# An antibody Fv against a clostridial LpdD-like domain

A lysine at the start of a helix, flanked by a threonine and a glutamate, marks this site on an LpdD-like chaperone-like domain-containing protein from Clostridia. All structures and binding outcomes here were computed, and none is an experimental finding.

Target: METDNFWEIKKKLTFTEICVEVRRLGDDYHILVSGGECPHIGCTVLAIPRPSLDGSGKMSSTASVLNVTGHKDEEVCRYLAEKVSAGKKTTVVCTGGIHMDGITKEQIAEIVEAMRIIAGEIVDK

Starting Fv: VH: QVQLVQSGAEVKKPGSSVKVSCKASGYTLSDYFTHWVRQAPGQGLEWIGWILQLFDLIEYNEKFKGKATITADESTNTAYMELSSLRSEDTAVYYCARLSNDSEDQYWGQGTLVTVSS VL: DIQMTQSPSTLSASVGDRVTITCRSSQSLSYGNAKNFLEWYQQKPGKAPKLLIYKASNLASGVPARFSGSGSGTEFTLTISSLQPDDFATYYCFQNHYDSSTFGQGTKVEVK

Modelled complex:
């Protein structure tokens, strides 16, 4: 059931389907990412917004990561958490992961592009 | 205009280390795979590794694991490759490159000659 | 690691000759049933490599039509239909499909 406070985004790739479930908790977000050969919780990322350290005046975020499996699963969750936290100027938790070990560079590029699109959709909603 | 500009030639003694820089202009380096490739005098091209900084992904040729360290600095739009424990066999021209696998887009740095001699 | 083996290592030829270089991959470079992620590069002394062919058979912009690529899976061919003086160079196949990337050992095309 999709609502203003809960929806999902699905992106079909050539080798898997990525599912991102977004739950709004007040102004804050909880995001669940799944996909790959063996869906699982690989990490949990907390992102908190902050002004960028480069002096540009743009928003950025600070992430804290709790890994269950390995660093590769965390990269997609960290990306989403950081981008949404900076874009929405609020606290974001992202959990889950996408298994990327043993995949081709074409598959990696598909995941990267999908994550960019998904992050933009969440920020723009 | 996309451009990759590398640091200048280096002469090193065996056992030392070297760090080669690769500054990108005309695009955001962290959004693309940056490859490092070497070519010893009279020899073929040898792939060292790549970095995709956006997702903190790095991959090395097994031959260069423990030998090469690839990094990038988003604030300066620059990639780096460091070689440790240099030997005469490491004498080569080292290239950085942005290489697509799904299109004809490819951009090479001018190359950096590293000479290792006693 | 993926092995890429070119044949021959050196080729002597004359202007006007048809030149054929082969490249074999230890694993398939096919993706999505129709795409083969194999590239061909040309390199002249003192220069960075220049892309000729991408995805096995696509001619890069500005590359003369006498160059063509073919093959699929594990076996690929670069063909120069009528060798020109500018074509004496070293040619490399390259896979950028798997986590690691690999150049073939190179094929030097030289004057007979």
């Amino acid at each position: 059931m999709e609502t203003d406070n809960f929806w999902e985004i699905k992106k079909k790739l050539t080798f898997t389907e990525i599912c991102v479930e977004v739950r709004r908790l007040g102004d804050d977000y909880h995001i669940l990412v799944s996909g790959g050969e063996c869906p699982h919780i690989g990490c949990t990322v907390l992102a908190i917004p902050r002004p960028s350290l480069d002096g540009s005046g743009k928003m950025s975020s600070t992430a804290s990561v709790l890994n269950v499996t390995g660093h590769k699963d965390e990269e997609v969750c960290r990306y989403l958490a950081e981008k949404v936290s900076a874009g929405k100027k609020t606290t974001v938790v992202c959990t889950g992961g996408i298994h990327m070990d043993g995949i081709t560079k074409e598959q990696i590029a598909e995941i990267v592009e999908a994550m960019r699109i998904i992050a933009g959709e969440i920020v723009d909603k | 205009q996309v451009q990759l500009v590398q640091s200048g030639a280096e002469v090193k003694k065996p056992g030392s280390s070297v760090k080669v820089s690769c500054k990108a202009s005309g695009y955001t380096l962290s959004d693309y795979f940056t490859h490092w490739v070497r070519q010893a005098p009279g020899q073929g091209l040898e792939w060292i590794g790549w970095i995709l900084q956006l997702f903190d992904l790095i991959e090395y040729n097994e031959k260069f694991k423990g030998k090469a360290t690839i990094t990038a600095d988003e604030s300066t739009n620059t990639a780096y490759m460091e070689l440790s424990s240099l030997r005469s066999e490491d004498t080569a021209v080292y290239y950085c490159a942005r290489l697509s696998n799904d299109s004809e887009d490819q951009y090479w740095g001018q190359g950096t000659l590293v000479t290792v001699s006693s | 690691d993926i092995q890429m083996t070119q044949s021959p290592s050196t080729l002597s030829a004359s202007v006007g000759d048809r030149v054929t270089i082969t490249c074999r991959s230890s694993q398939s470079l096919s993706y999505g049933n129709a795409k083969n992620f194999l590239e061909w590069y040309q390199q002249k002394p003192g220069k960075a490599p220049k892309l000729l062919i991408y995805k096995a058979s696509n001619l890069a912009s500005g590359v003369p039509a006498r160059f063509s690529g073919s093959g699929s899976g594990t076996e690929f061919t670069l063909t120069i239909s009528s060798l020109q003086p500018d074509d004496f160079a070293t040619y490399y196949c390259f896979q950028n499909h798997y986590d690691s990337s690999t150049f073939g050992q190179g094929t030097k095309v030289e004057v007979k």

Numbering is sequential along each chain. Antibody residues are labelled VH or VL, and all others belong to the target.

## Lys105 and the Tyr79 helix

The starting Fv was the initial lead. Its VL Asn96, in CDR-L3, lay against Lys105 and hydrogen-bonded to it, and the first design carried VL N96Y. It was a poorer predicted binder. No reliable pose emerged, perhaps because the ring crowded a space suited to a small polar group.

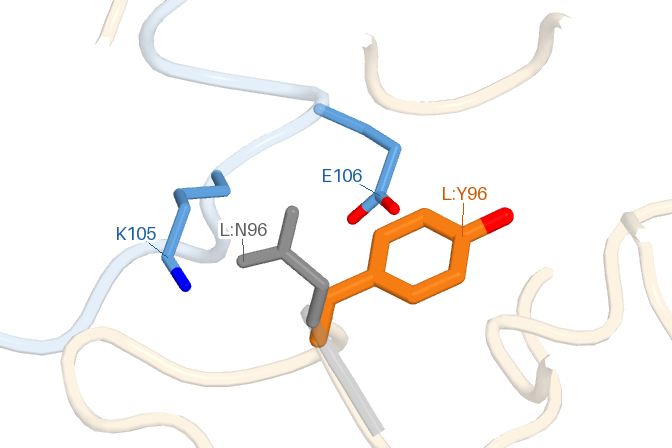
VL N96Y overlaid near Lys105 and Glu106, with the old side chain gray, the new one orange and target residues blue. The close-ups each come from a single predicted structure, whose polar contacts are dashed; the discussion ignores those that don't recur across predictions.

VH H35R + VH L54Y + VL N96Y repeated that substitution, also replacing a histidine without steady target contact and a CDR-H2 leucine resting on Tyr79. The modelled interface deteriorated. Docking was uncertain, and VL N96Y alone could have accounted for that.

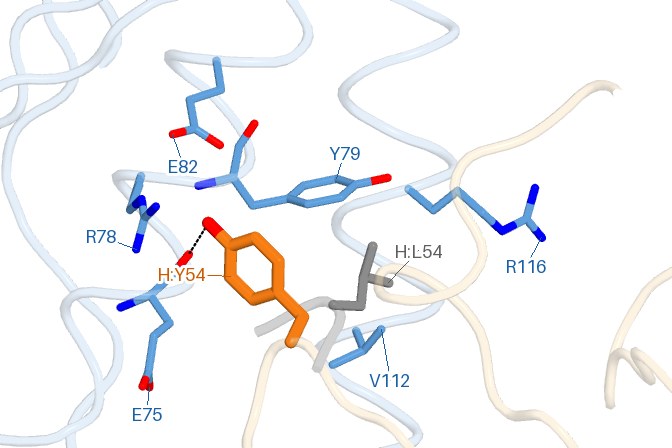
VH L54Y near Arg78, Tyr79, Val112 and Arg116.

VH L54K exchanged the same leucine on Tyr79 for a positive residue. Predicted binding was essentially unchanged, so the starting Fv remained the current lead. The lysine lay against like-charged Arg116, a cost possibly offset by a new salt bridge from VH Glu59 to Lys72.

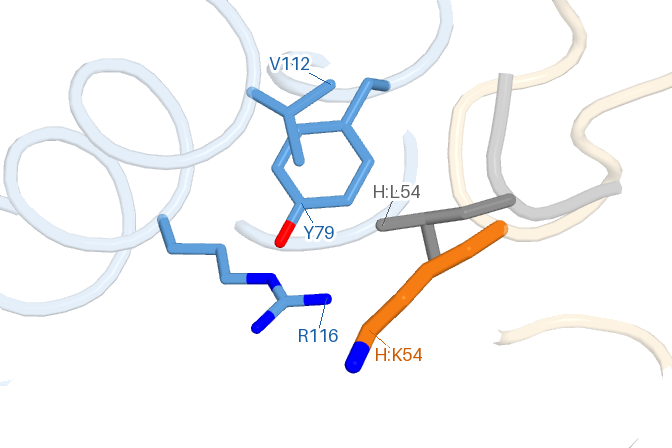
VH L54K with Tyr79, Val112 and Arg116.

## The loops around Glu106

VH L54M + VL Y31H + VL S101K altered that leucine, a CDR-L1 tyrosine hydrogen-bonded to Thr14 and Glu110, and a serine hydrogen-bonded to Lys105. The result was a poorer predicted binder. Its pose was unresolved, but placing a lysine beside Lys105 plausibly introduced repulsion.

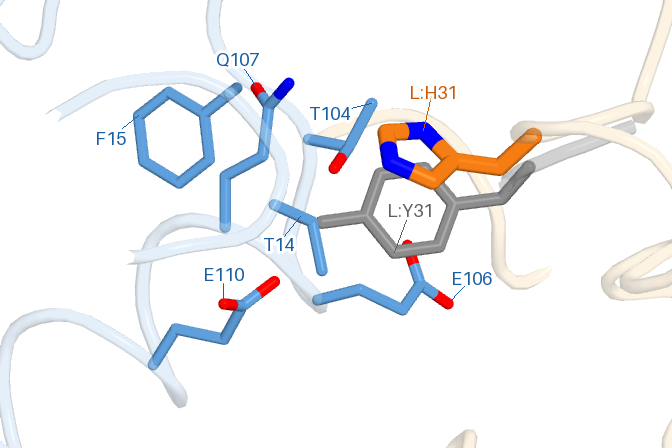
VL Y31H overlaid near Thr14, Glu106, Gln107 and Glu110.

In VL Y31H + VL F37Y + VL H97G, all three original residues touched Glu106, and VL His97 also made a backbone hydrogen bond with Lys105. The modelled interface deteriorated. With no dependable pose, the individual effects could not be separated.

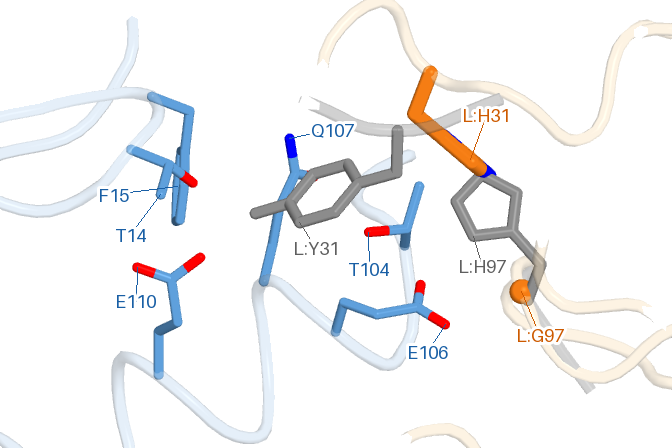
VL Y31H and VL H97G overlaid near Thr14, Thr104, Glu106 and Glu110.

VH N101M + VL N33D + VL Y98V replaced a CDR-H3 asparagine hydrogen-bonded to Glu106, an asparagine without steady contact, and a tyrosine with a backbone hydrogen bond to Lys105. This better predicted binder became the current lead. VH Met101 lay against Lys105 and Glu106, VL Val98 made backbone hydrogen bonds to both, and VL Asp33 stayed clear of the target. VH Asp31 also gained a salt bridge to Lys83. Covering the hydrocarbon stems of the charged residues may have helped, though no substitution was isolated.

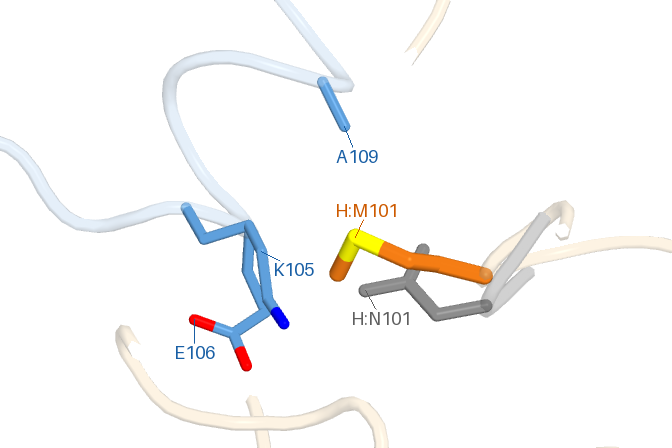
VH N101M with Lys105, Glu106 and Ala109, the earlier binder overlaid on the new pose.

## The CDR-L1 and CDR-H1 edges

VL Y31D + VL D99Y + VL S101Q changed the tyrosine on Thr14, Glu106 and Glu110, an aspartate grazing Thr104 and Lys105, and the serine bonded to Lys105. The modelled interface deteriorated sharply. No convincing pose remained, and an aspartate facing two glutamates was one likely liability.

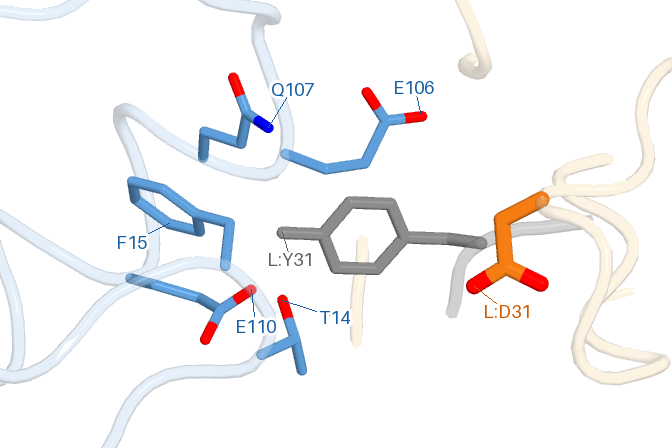
VL Y31D near Thr14, Glu106 and Glu110.

VH Asp31 held the Lys83 salt bridge and a backbone hydrogen bond to Arg116, while VL Phe37 rested on Glu106. Replacing both, in VH D31Y + VL F37Y, gave a much poorer predicted binder. It could not be placed reliably, possibly because this lead depended on the salt bridge.

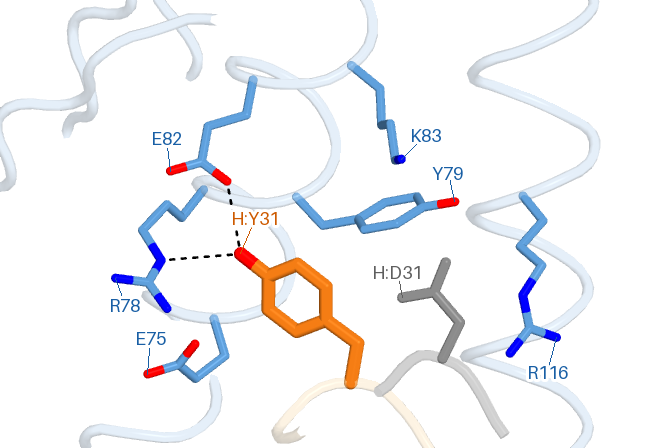
VH D31Y near Tyr79, Lys83 and Arg116.

VH M101A + VL Y31H trimmed the methionine on Lys105 and Glu106 and replaced the tyrosine bonded to Glu110. The modelled interface held about level, and the design was not carried forward. The Fv shifted, with the alanine just brushing Lys105 and the histidine meeting Thr104. New packing on Lys72, Tyr79 and Ile108 apparently balanced losses that included the Lys83 salt bridge.

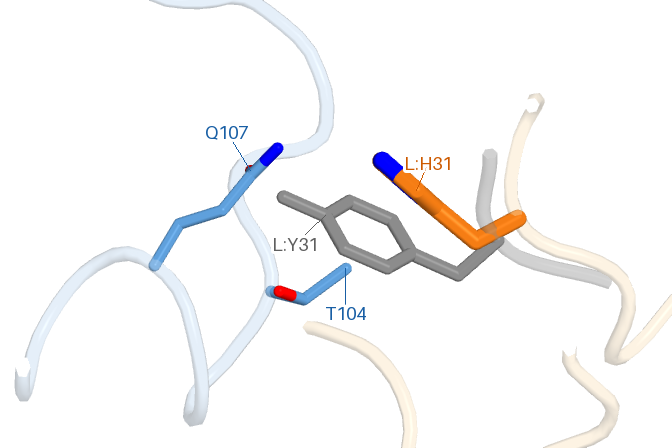
VL Y31H with Thr104 and Gln107, the earlier binder overlaid on the new pose.

VL Y31H alone removed the tyrosine from Thr14, Glu106 and Glu110 while keeping VH Met101. It was a far poorer predicted binder. No settled pose appeared, suggesting that this lead relied on the tyrosine and that the smaller VH Ala101 had allowed an alternative fit.

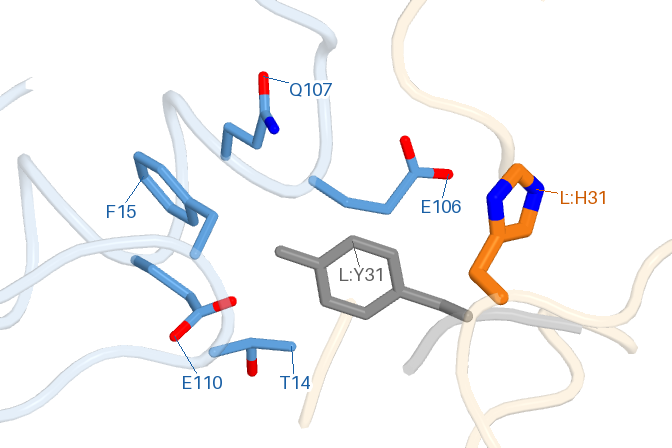
VL Y31H overlaid near Thr14, Glu106 and Glu110.

## The Thr104 to Glu106 segment

VL F37Y + VL H97G replaced two rings lying against Glu106. The modelled interface improved greatly, making this the current lead. VL Tyr37 touched Thr104 and hydrogen-bonded to Glu106, while VL Gly97 bonded backbone to backbone with Lys105. The pose shifted, bringing VH Phe33 onto Ile108 and VH Phe55 onto Tyr79, and VH Asp31 traded Lys83 for Arg116. Glycine may have made room for the tyrosine hydroxyl to reach the carboxylate. The same pair had fared badly with VL Y31H on the starting Fv, so context evidently mattered.

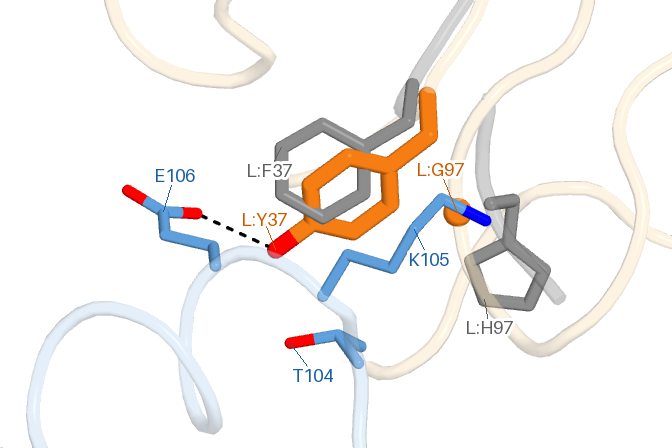
VL F37Y and VL H97G with Thr104, Lys105 and Glu106, the earlier binder overlaid on the new pose.

VH M101S + VL G97L changed that glycine beside Lys105 and the methionine covering Lys105 and Glu106. A poorer predicted binder resulted. The leucine kept the backbone bond and the serine bonded to the Glu106 backbone, but VL Tyr37 no longer packed against Glu106. Restored bulk at VL position 97 may have disturbed it.

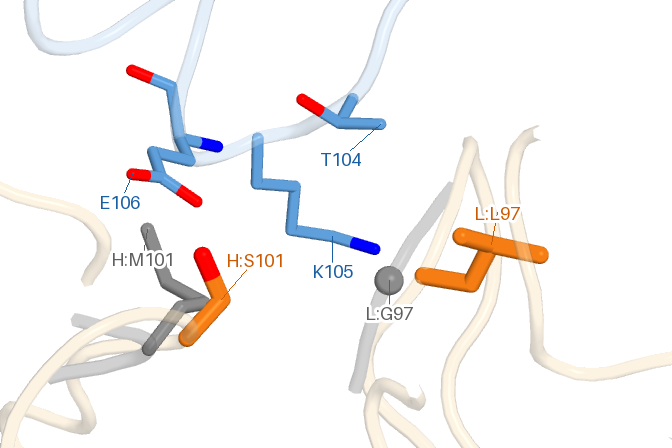
VH M101S and VL G97L with Thr104, Lys105 and Glu106.

## The helical face under VH

VH F33T + VH D56R replaced a ring on Lys105 and Ile108 and an aspartate paired with Arg78. The modelled interface deteriorated severely. No trustworthy pose was found, consistent with both lost packing and an arginine now facing another arginine.

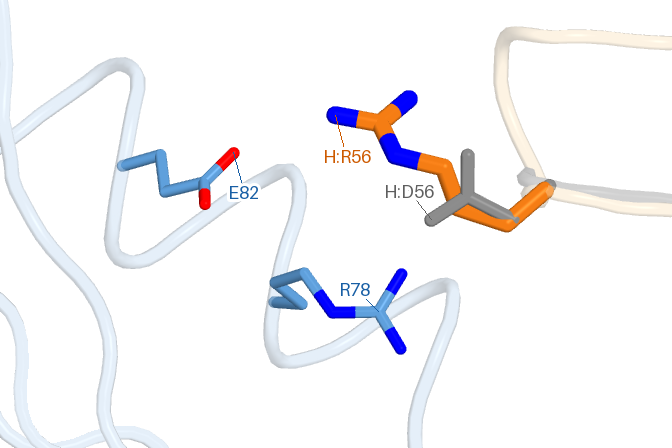
VH D56R overlaid near Arg78 and Glu82.

VH Phe55 filled a largely hydrophobic patch formed by Glu75, Val76, Tyr79, Met100, Ile111, Val112 and Met115, and VL Lys55 formed a salt bridge with Glu106. VH F55Y + VL K55Y proved a poorer predicted binder. VH Tyr55 retained only Glu75, Val76 and Val112, and VL Tyr55 offered Glu106 a neutral hydrogen bond. A hydroxyl in the nonpolar patch and the lost charge pair could each have contributed.

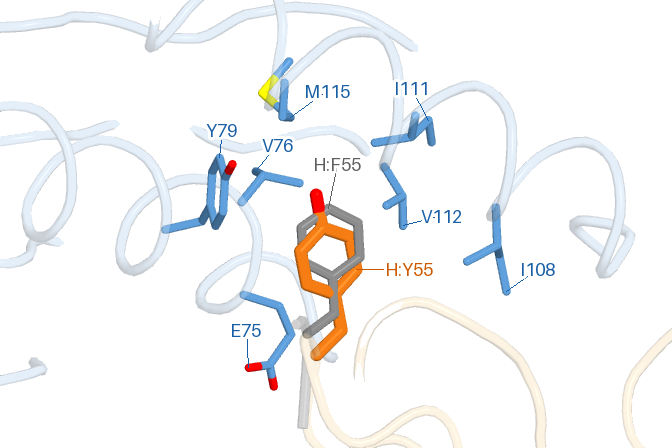
VH F55Y with Glu75, Val76, Tyr79, Ile111, Val112 and Met115.

VH L54V shortened the leucine lying on Tyr79 and Val112. This was a better predicted binder and took over as the current lead. Valine kept both contacts, and VL Ser100 gained a backbone hydrogen bond to Lys105. The local contacts did not explain the gain, although a compact side chain may have let the Fv seat better.

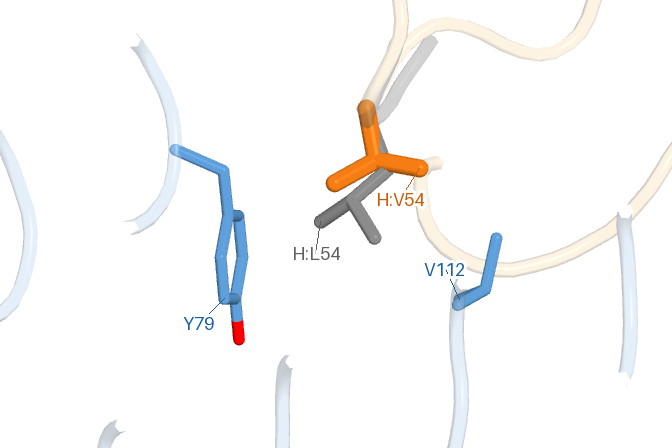
VH L54V with Tyr79 and Val112.

VH D31Y + VH Y32H + VH M101A replaced an aspartate now only skimming Val112 and Arg116, a tyrosine without steady contact, and the methionine on Lys105 and Glu106. The modelled interface improved, and all three were kept. VH Tyr31 hydrogen-bonded to Tyr79 and lay against it, Val112 and Arg116. VH His32 made no steady contact, and VH Ala101 still touched Lys105. Unlike in the earlier VH D31Y design, there was no salt bridge to sacrifice, which may explain the difference, though the substitutions were not separated.

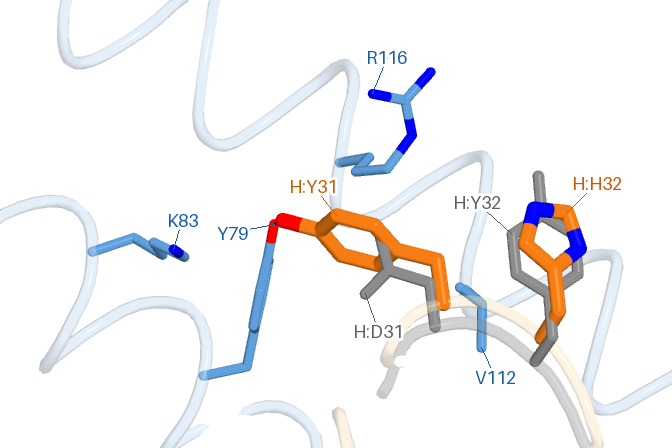
VH D31Y and VH Y32H near Tyr79, Lys83, Val112 and Arg116.

## The whole interface

That design was the best overall, with a confidently modelled pose, and was a far better predicted binder than the starting Fv. It carried VH D31Y + Y32H + L54V + N101A and VL N33D + F37Y + H97G + Y98V.

Final Fv: VH: QVQLVQSGAEVKKPGSSVKVSCKASGYTLSYHFTHWVRQAPGQGLEWIGWILQVFDLIEYNEKFKGKATITADESTNTAYMELSSLRSEDTAVYYCARLSADSEDQYWGQGTLVTVSS VL: DIQMTQSPSTLSASVGDRVTITCRSSQSLSYGDAKNYLEWYQQKPGKAPKLLIYKASNLASGVPARFSGSGSGTEFTLTISSLQPDDFATYYCFQNGVDSSTFGQGTKVEVK

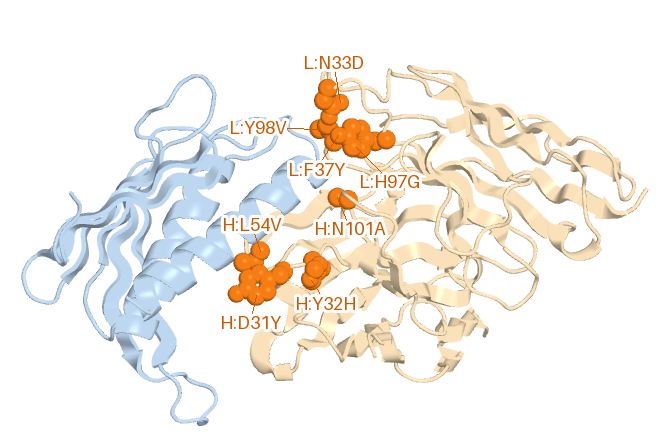
The final complex, with the target pale blue, the Fv pale orange and side chains differing from the start as orange spheres.

The predictions favored enclosing Lys105 with the rings of VH Phe33 and VH Trp50 and with hydrogen bonds from CDR-L3, including VL Asn96 and the backbone of a glycine at VL position 97. Glu106 suited a hydrogen-bond donor at VL Tyr37 and positive charges at VL Lys35 and VL Lys55. On the helical face, the models preferred VH Phe55 in the hydrophobic patch, compact VH Val54 and aromatic VH Tyr31 against Tyr79 and Val112, and acidic VH Asp56 opposite Arg78.

They disfavored tyrosine at VL position 96 and, judging from combined substitutions, positive charge facing Lys105 or Arg78, a hydroxyl on VH Phe55, and a smaller residue in place of VH Phe33. VL Tyr31 was safest retained, while the preference at VH position 31 appeared to depend on the pose.